The surface we are looking at has two parts, a stretch of helix and a lysine-rich loop, on the small subunit of Helicobacter exodeoxyribonuclease 7. Our binder is a nanobody that covers both, mostly with its CDR3 loop.

Here is the target: MQDELFETEKAPPKNAKNAPKKSFEEHVHSLEQAIDRLNDPNLSLKDGMDLYKTAMQELFLAQKLLENAYLEYEKLQTTDKKA

And here is the starting nanobody: QVQLVESGGGSVQAGGSLRLSCAASGNTRGIKIYGWFRQAPGKEREGVAALDTGNGKTYYADSVKGRFTVSLDNAKNTVYLQMNSLKPEDTALYYCAADRYSFPGLWDDDEAYNYWGQGTQVTVSA

Backbone model:
Amino acid sequence: MQDELFETEKAPPKNAKNAPKKSFEEHVHSLEQAIDRLNDPNLSLKDGMDLYKTAMQELFLAQKLLENAYLEYEKLQTTDKKA
Amino acid sequence: QVQLVESGGGSVQAGGSLRLSCAASGNTRGIKIYGWFRQAPGKEREGVAALDTGNGKTYYADSVKGRFTVSLDNAKNTVYLQMNSLKPEDTALYYCAADRYSFPGLWDDDEAYNYWGQGTQVTVSA
């Protein structure tokens, strides 16, 4: 019996939220790339505005993933109540 | 935490109408945006309509403008999607979604919403 060798999972589907297309780290990486491009002294105003909008969207989506992870962490901690 | 439950789906002939409901419960005062999404078999889920609860602004995909209307009944914490002039290509599983933050440029991005219902089926026959 190989216990959970881990392959897979359990996972009764419940919440209809899809798995994210990008991880938190991938969003942060995209944000860092946008910030690096915003530091280019040859950047046009239009390209800078487009980069800024992209950076703000990546930041918002990264925060969403962190918020969701924090909520799941709290569920695990409250299952073993202390009172 | 917020729970969302959709209802109102069903089968209808092309040209017909349906009204979907999404009842929100739990800590609903914190919701700043509601969204409707749909997914047809074999396709990616797409945003259909959304409503910002703070300023009442609504958003629609081009494919449904003029035919679908999203609205909110605050007293019942229920958001509606009125679907008129239905077409076979509107056939899909429709989901209600909500979030505590509204980012206008992402109203149709399902990653921007943390709360989801389980969906209600709409089938439109030719």

Numbering runs sequentially along each chain, without an antibody scheme. Every structure and outcome you will see is predicted, and none is measured. Each variant is compared with the best design so far, which we call the reference. Edited positions always belong to the binder.

## Position 113

We begin with Y to Q at position 113, and the modelled interaction gets weaker. The CDR3 tyrosine hydrogen bonds to target K17 through its backbone. Glutamine has the same backbone, yet the variant cannot be placed reliably, so the ring may help hold the loop in shape.

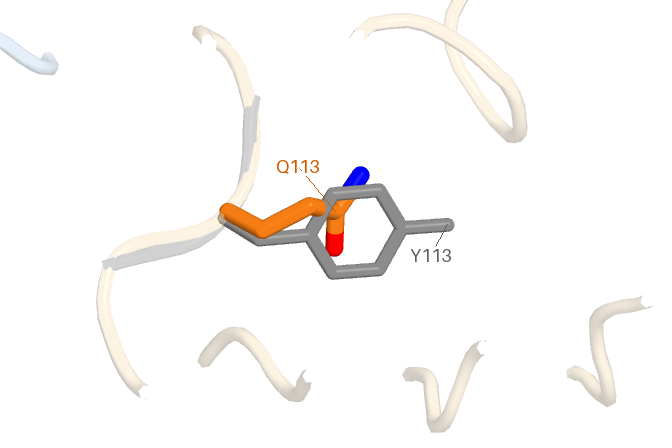
Y to Q at position 113, laid onto the earlier pose, with the old side chain gray and the new one orange; no target residue, otherwise blue, is near enough to draw. Each close-up shows one of several predicted models, with close polar atoms joined by dashes; the text follows the consensus of the predictions, so the two can differ.

## Positions 101 and 103

Now take Y to D at position 101 with F to M at position 103. The modelled interaction strengthens, and this becomes the reference. Aspartate keeps the contact with target F60 and adds a salt bridge to K64, despite the like charge of E67 nearby. Methionine still lies against target Q57 and F60 but leaves M56. Elsewhere, binder N114 reaches target N68, while binder R100 loses its bridge to E67. We cannot divide the credit between the edits.

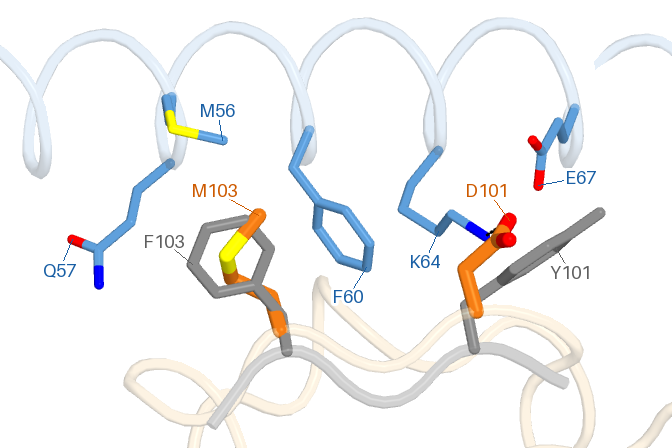
Y to D at position 101 and F to M at position 103, with target M56, Q57, F60, K64 and E67.

## Position 111

With E to Q at position 111, the predicted interaction weakens. Glutamate rests against target P20 and K21 and hydrogen bonds to the K21 backbone; glutamine only leans on K21. The pose moves, and framework residues Q1 and R45 lose hydrogen bonds to the target. A negative charge probably suits this lysine-rich loop.

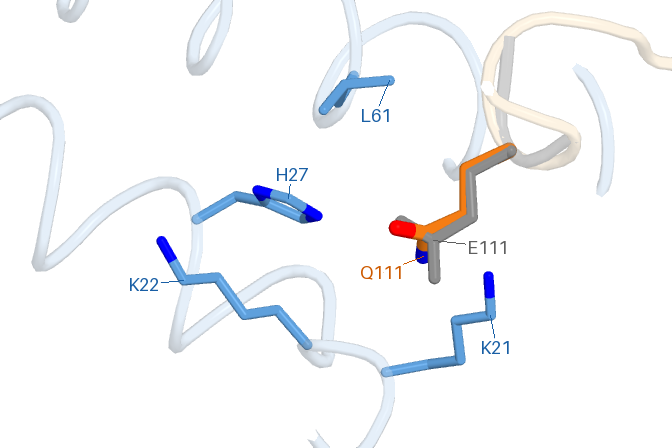
E to Q at position 111, the old binder laid onto the new pose, with target K21, K22, H27 and L61.

## Position 103

M to N at position 103 leaves the modelled interaction about the same, so we keep methionine. Asparagine gives up target Q57 but still meets F60. Apparently a large hydrophobic side chain is optional here.

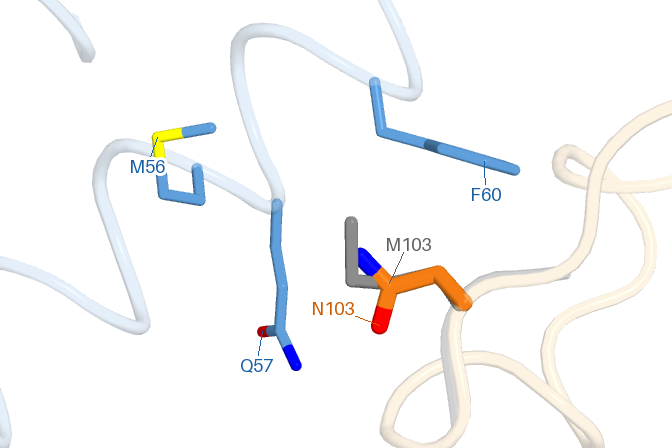
M to N at position 103, with target M56, Q57 and F60.

## Positions 106 and 110

Pair L to N at position 106 with D to Q at position 110, and the modelled interaction becomes far weaker. In the reference, leucine sits against Q57, F60 and L61 on the target helix, and aspartate hydrogen bonds to N18 in the target loop. The variant has no dependable placement. Both parts of the site are affected, and either edit could be responsible.

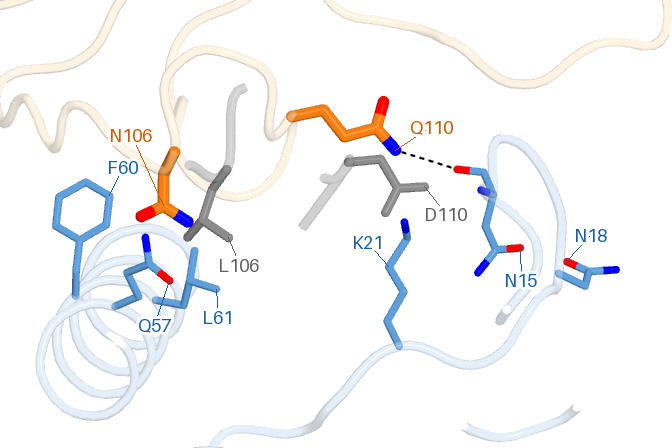
L to N at position 106 and D to Q at position 110, with target N15, N18, K21, Q57, F60 and L61.

## Position 106

L to H at position 106 gives a weaker modelled interaction. Histidine keeps target Q57 and L61 but loses F60, which binder A112 now touches. A flat, polar ring presumably fits this largely hydrophobic patch less well than leucine does.

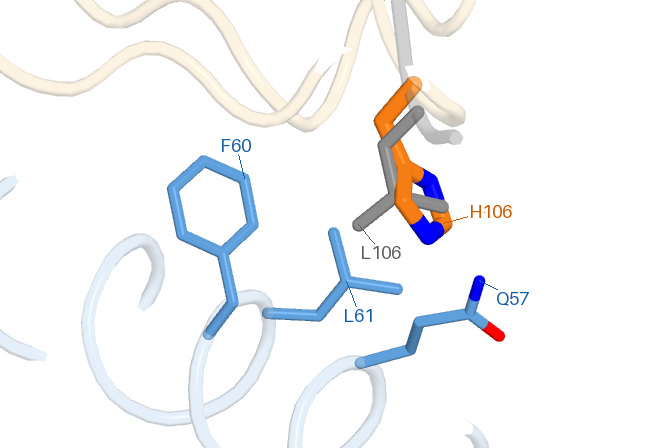
L to H at position 106, with target Q57, F60 and L61.

## Position 114

Next comes N to D at position 114, which weakens the modelled interaction. Asparagine hydrogen bonds to target E67 and contacts N68 and L71. Aspartate trades these for a salt bridge with K64, and the pose shifts, costing binder Q1 and R45 their hydrogen bonds. We have replaced a hydrogen bond donor with a like charge beside E67, which probably outweighs the new bridge.

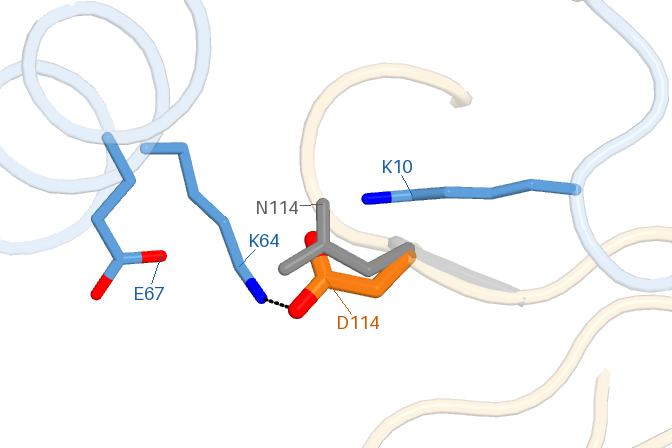
N to D at position 114, the old binder laid onto the new pose, with target K10, K64 and E67.

## Position 99

For D to N at position 99, the predicted interaction is much weaker. Aspartate lies against target K64 and forms a salt bridge with it. Asparagine is nearly the same shape but neutral, and no trustworthy pose emerges. That suggests the charge matters, even with target E67 close by.

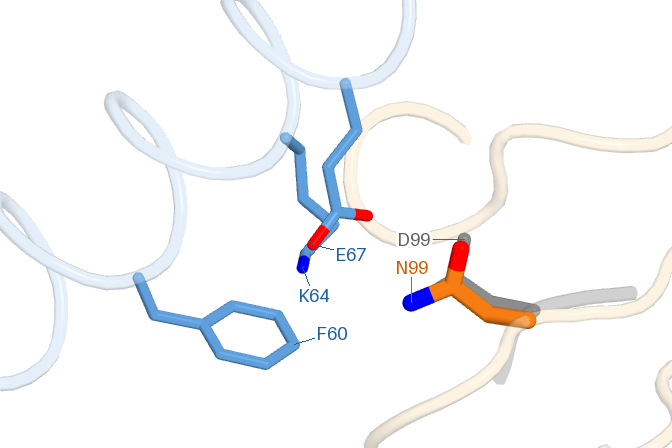
D to N at position 99, with target F60, K64 and E67.

## Position 101

D to P at position 101 weakens the modelled interaction sharply. Aspartate touches target F60 and bridges to K64, whereas with proline the binder's position is uncertain. The starting tyrosine had no such bridge and still docked, so proline's constraint on the backbone may add to the loss of charge.

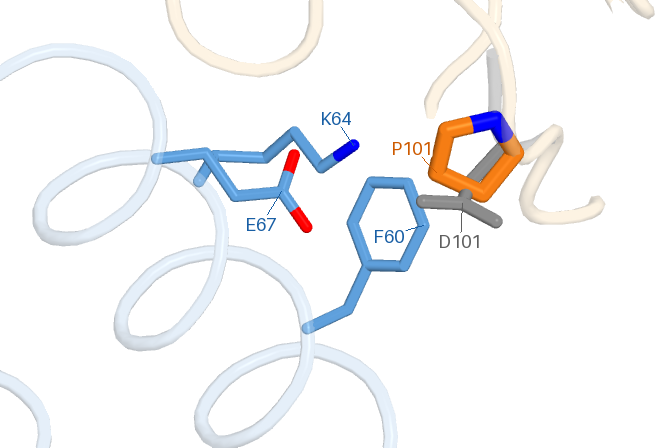
D to P at position 101, laid onto the earlier pose, with target F60, K64 and E67.

## Positions 106 and 110

When we combine L to T at position 106 with D to N at position 110, the modelled interaction gets weaker. The smaller threonine keeps target Q57 and F60 but misses L61. Asparagine merely grazes target N18, where aspartate made a hydrogen bond. Binder E111 gains a hydrogen bond to target H27, but binder Q1, R45 and Y113 each lose one. The effects of the edits cannot be separated.

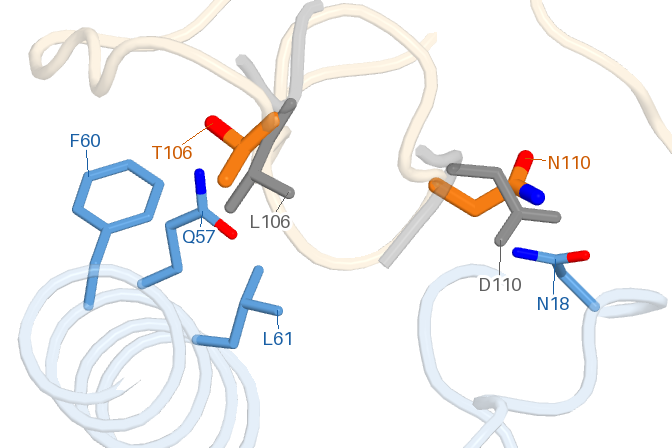
L to T at position 106 and D to N at position 110, with target N18, Q57, F60 and L61.

## Position 102

S to M at position 102 makes no real difference to the modelled interaction, and serine stays. Both side chains only brush target F60, so the added bulk seems to find little to hold.

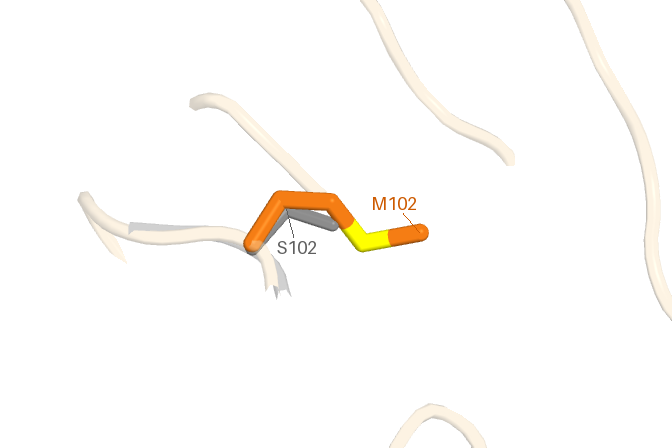
S to M at position 102, with no target residue near enough to draw.

## Position 111

Now we try E to D at position 111. The modelled interaction gets stronger, giving us a new reference. Aspartate lies less against target P20 and K21, but keeps the hydrogen bond to the K21 backbone and adds a salt bridge to its side chain. Binder D109 and D110 bridge to K21 as well. Unlike glutamine, aspartate preserves the charge, and its shorter reach may let these acids gather around the lysine.

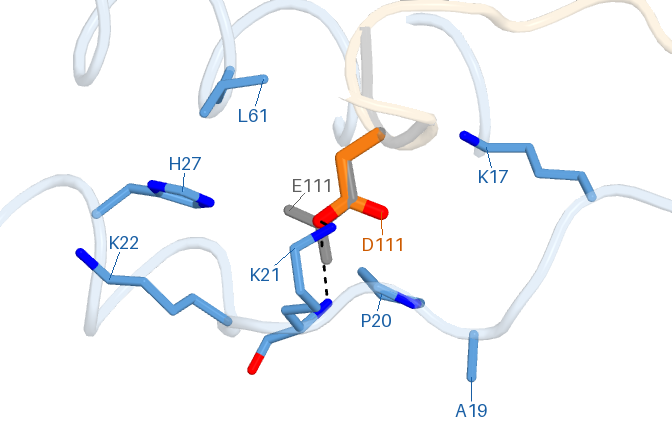
E to D at position 111, with target K17, A19, P20, K21, K22, H27 and L61.

## Position 113

Y to W at position 113 strengthens the modelled interaction, and we carry it forward. The backbone hydrogen bond to target K17 remains, and binder N114 gains one to the backbone of target K64. The ring's own contacts do not explain the gain. Recalling glutamine here, we might infer that a large aromatic side chain supports CDR3.

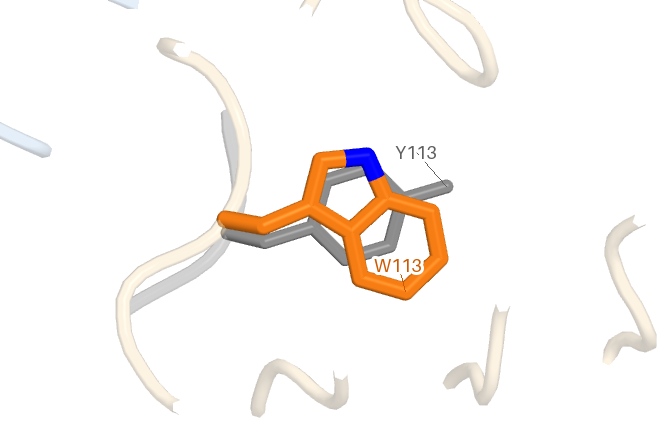
Y to W at position 113, with no target residue near enough to draw.

## Positions 99 and 113

With D to P at position 99 and W to E at position 113, the modelled interaction is far weaker. The reference has a salt bridge to target K64 from the first position and a backbone hydrogen bond to K17 from the second; the variant yields no credible complex. Removing the acid and removing the ring have each been costly before, so either could contribute.

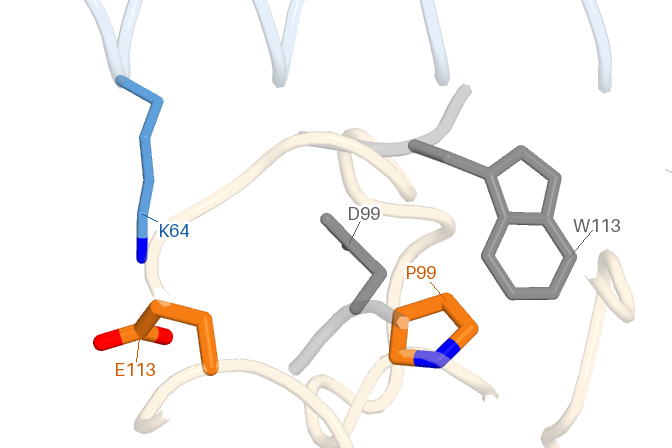
D to P at position 99 and W to E at position 113, with target K64.

## Position 110

The edit D to E at position 110 leaves the predicted interaction weaker. Glutamate exchanges the hydrogen bond to target N18 for a salt bridge with K21. The pose changes, and although some contacts form elsewhere, binder D109 loses its own bridge to K21, while framework R45 and Y95 let go of target A16. The charge is unchanged, so length is the likely problem.

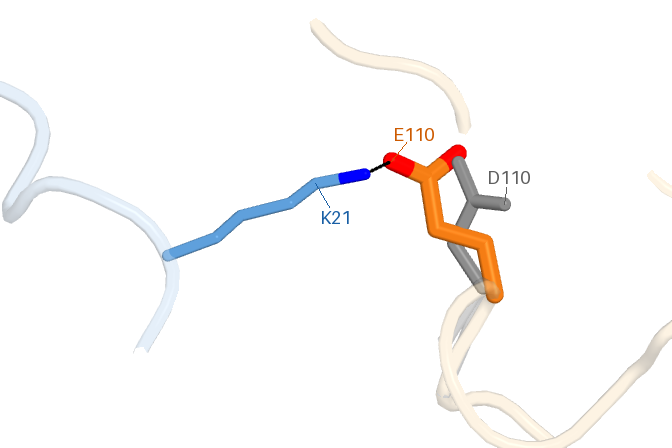
D to E at position 110, the old binder laid onto the new pose, with target K21.

## Position 110

Make it D to T at position 110, and the modelled interaction weakens greatly. The hydrogen bond to target N18 goes, and threonine finds no lasting partner. Again the binder shifts, losing the same contacts with target A16 and K21. Together with glutamate, this suggests that both charge and reach matter.

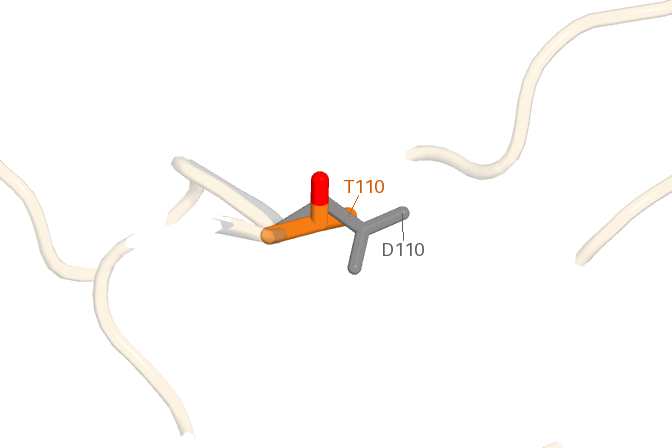
D to T at position 110, the old binder laid onto the new pose, with no target residue near enough to draw.

## What the target wants

The best design carries Y to D at position 101, F to M at position 103, E to D at position 111 and Y to W at position 113. Its modelled interaction is far stronger than that of the starting nanobody, and the predicted interface is moderately confident.

Here is its sequence: QVQLVESGGGSVQAGGSLRLSCAASGNTRGIKIYGWFRQAPGKEREGVAALDTGNGKTYYADSVKGRFTVSLDNAKNTVYLQMNSLKPEDTALYYCAADRDSMPGLWDDDDAWNYWGQGTQVTVSA

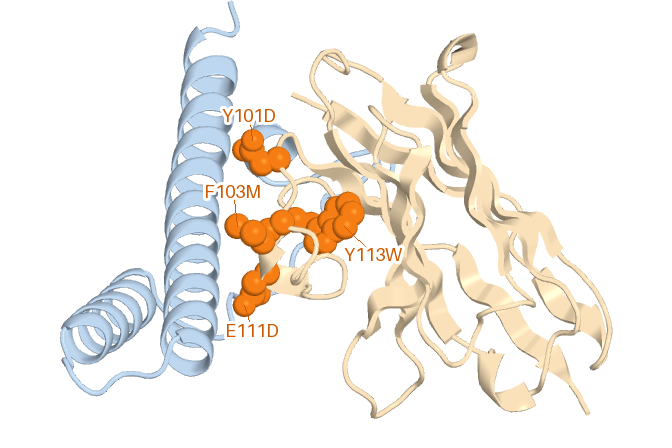
The final complex, with the target pale blue, the binder pale orange and the side chains that differ from the start as orange spheres.

On the helix, the predictions favor aspartates at binder positions 99 and 101 facing target K64, leucine at 106 against target Q57, F60 and L61, and neutral asparagine at 114 near target E67. At the loop, they favor short acids at binder positions 110 and 111, meeting target N18 and K21, and a large aromatic at 113, preferably tryptophan. Positions 102 and 103 tolerate the alternatives tried.

The predictions argue against neutralizing positions 99, 110 or 111, lengthening the acid at 110, or putting proline at 101, a polar residue at 106 or an acid at 114. They also discourage edits that pull the framework off the target loop, even when a new salt bridge comes with them.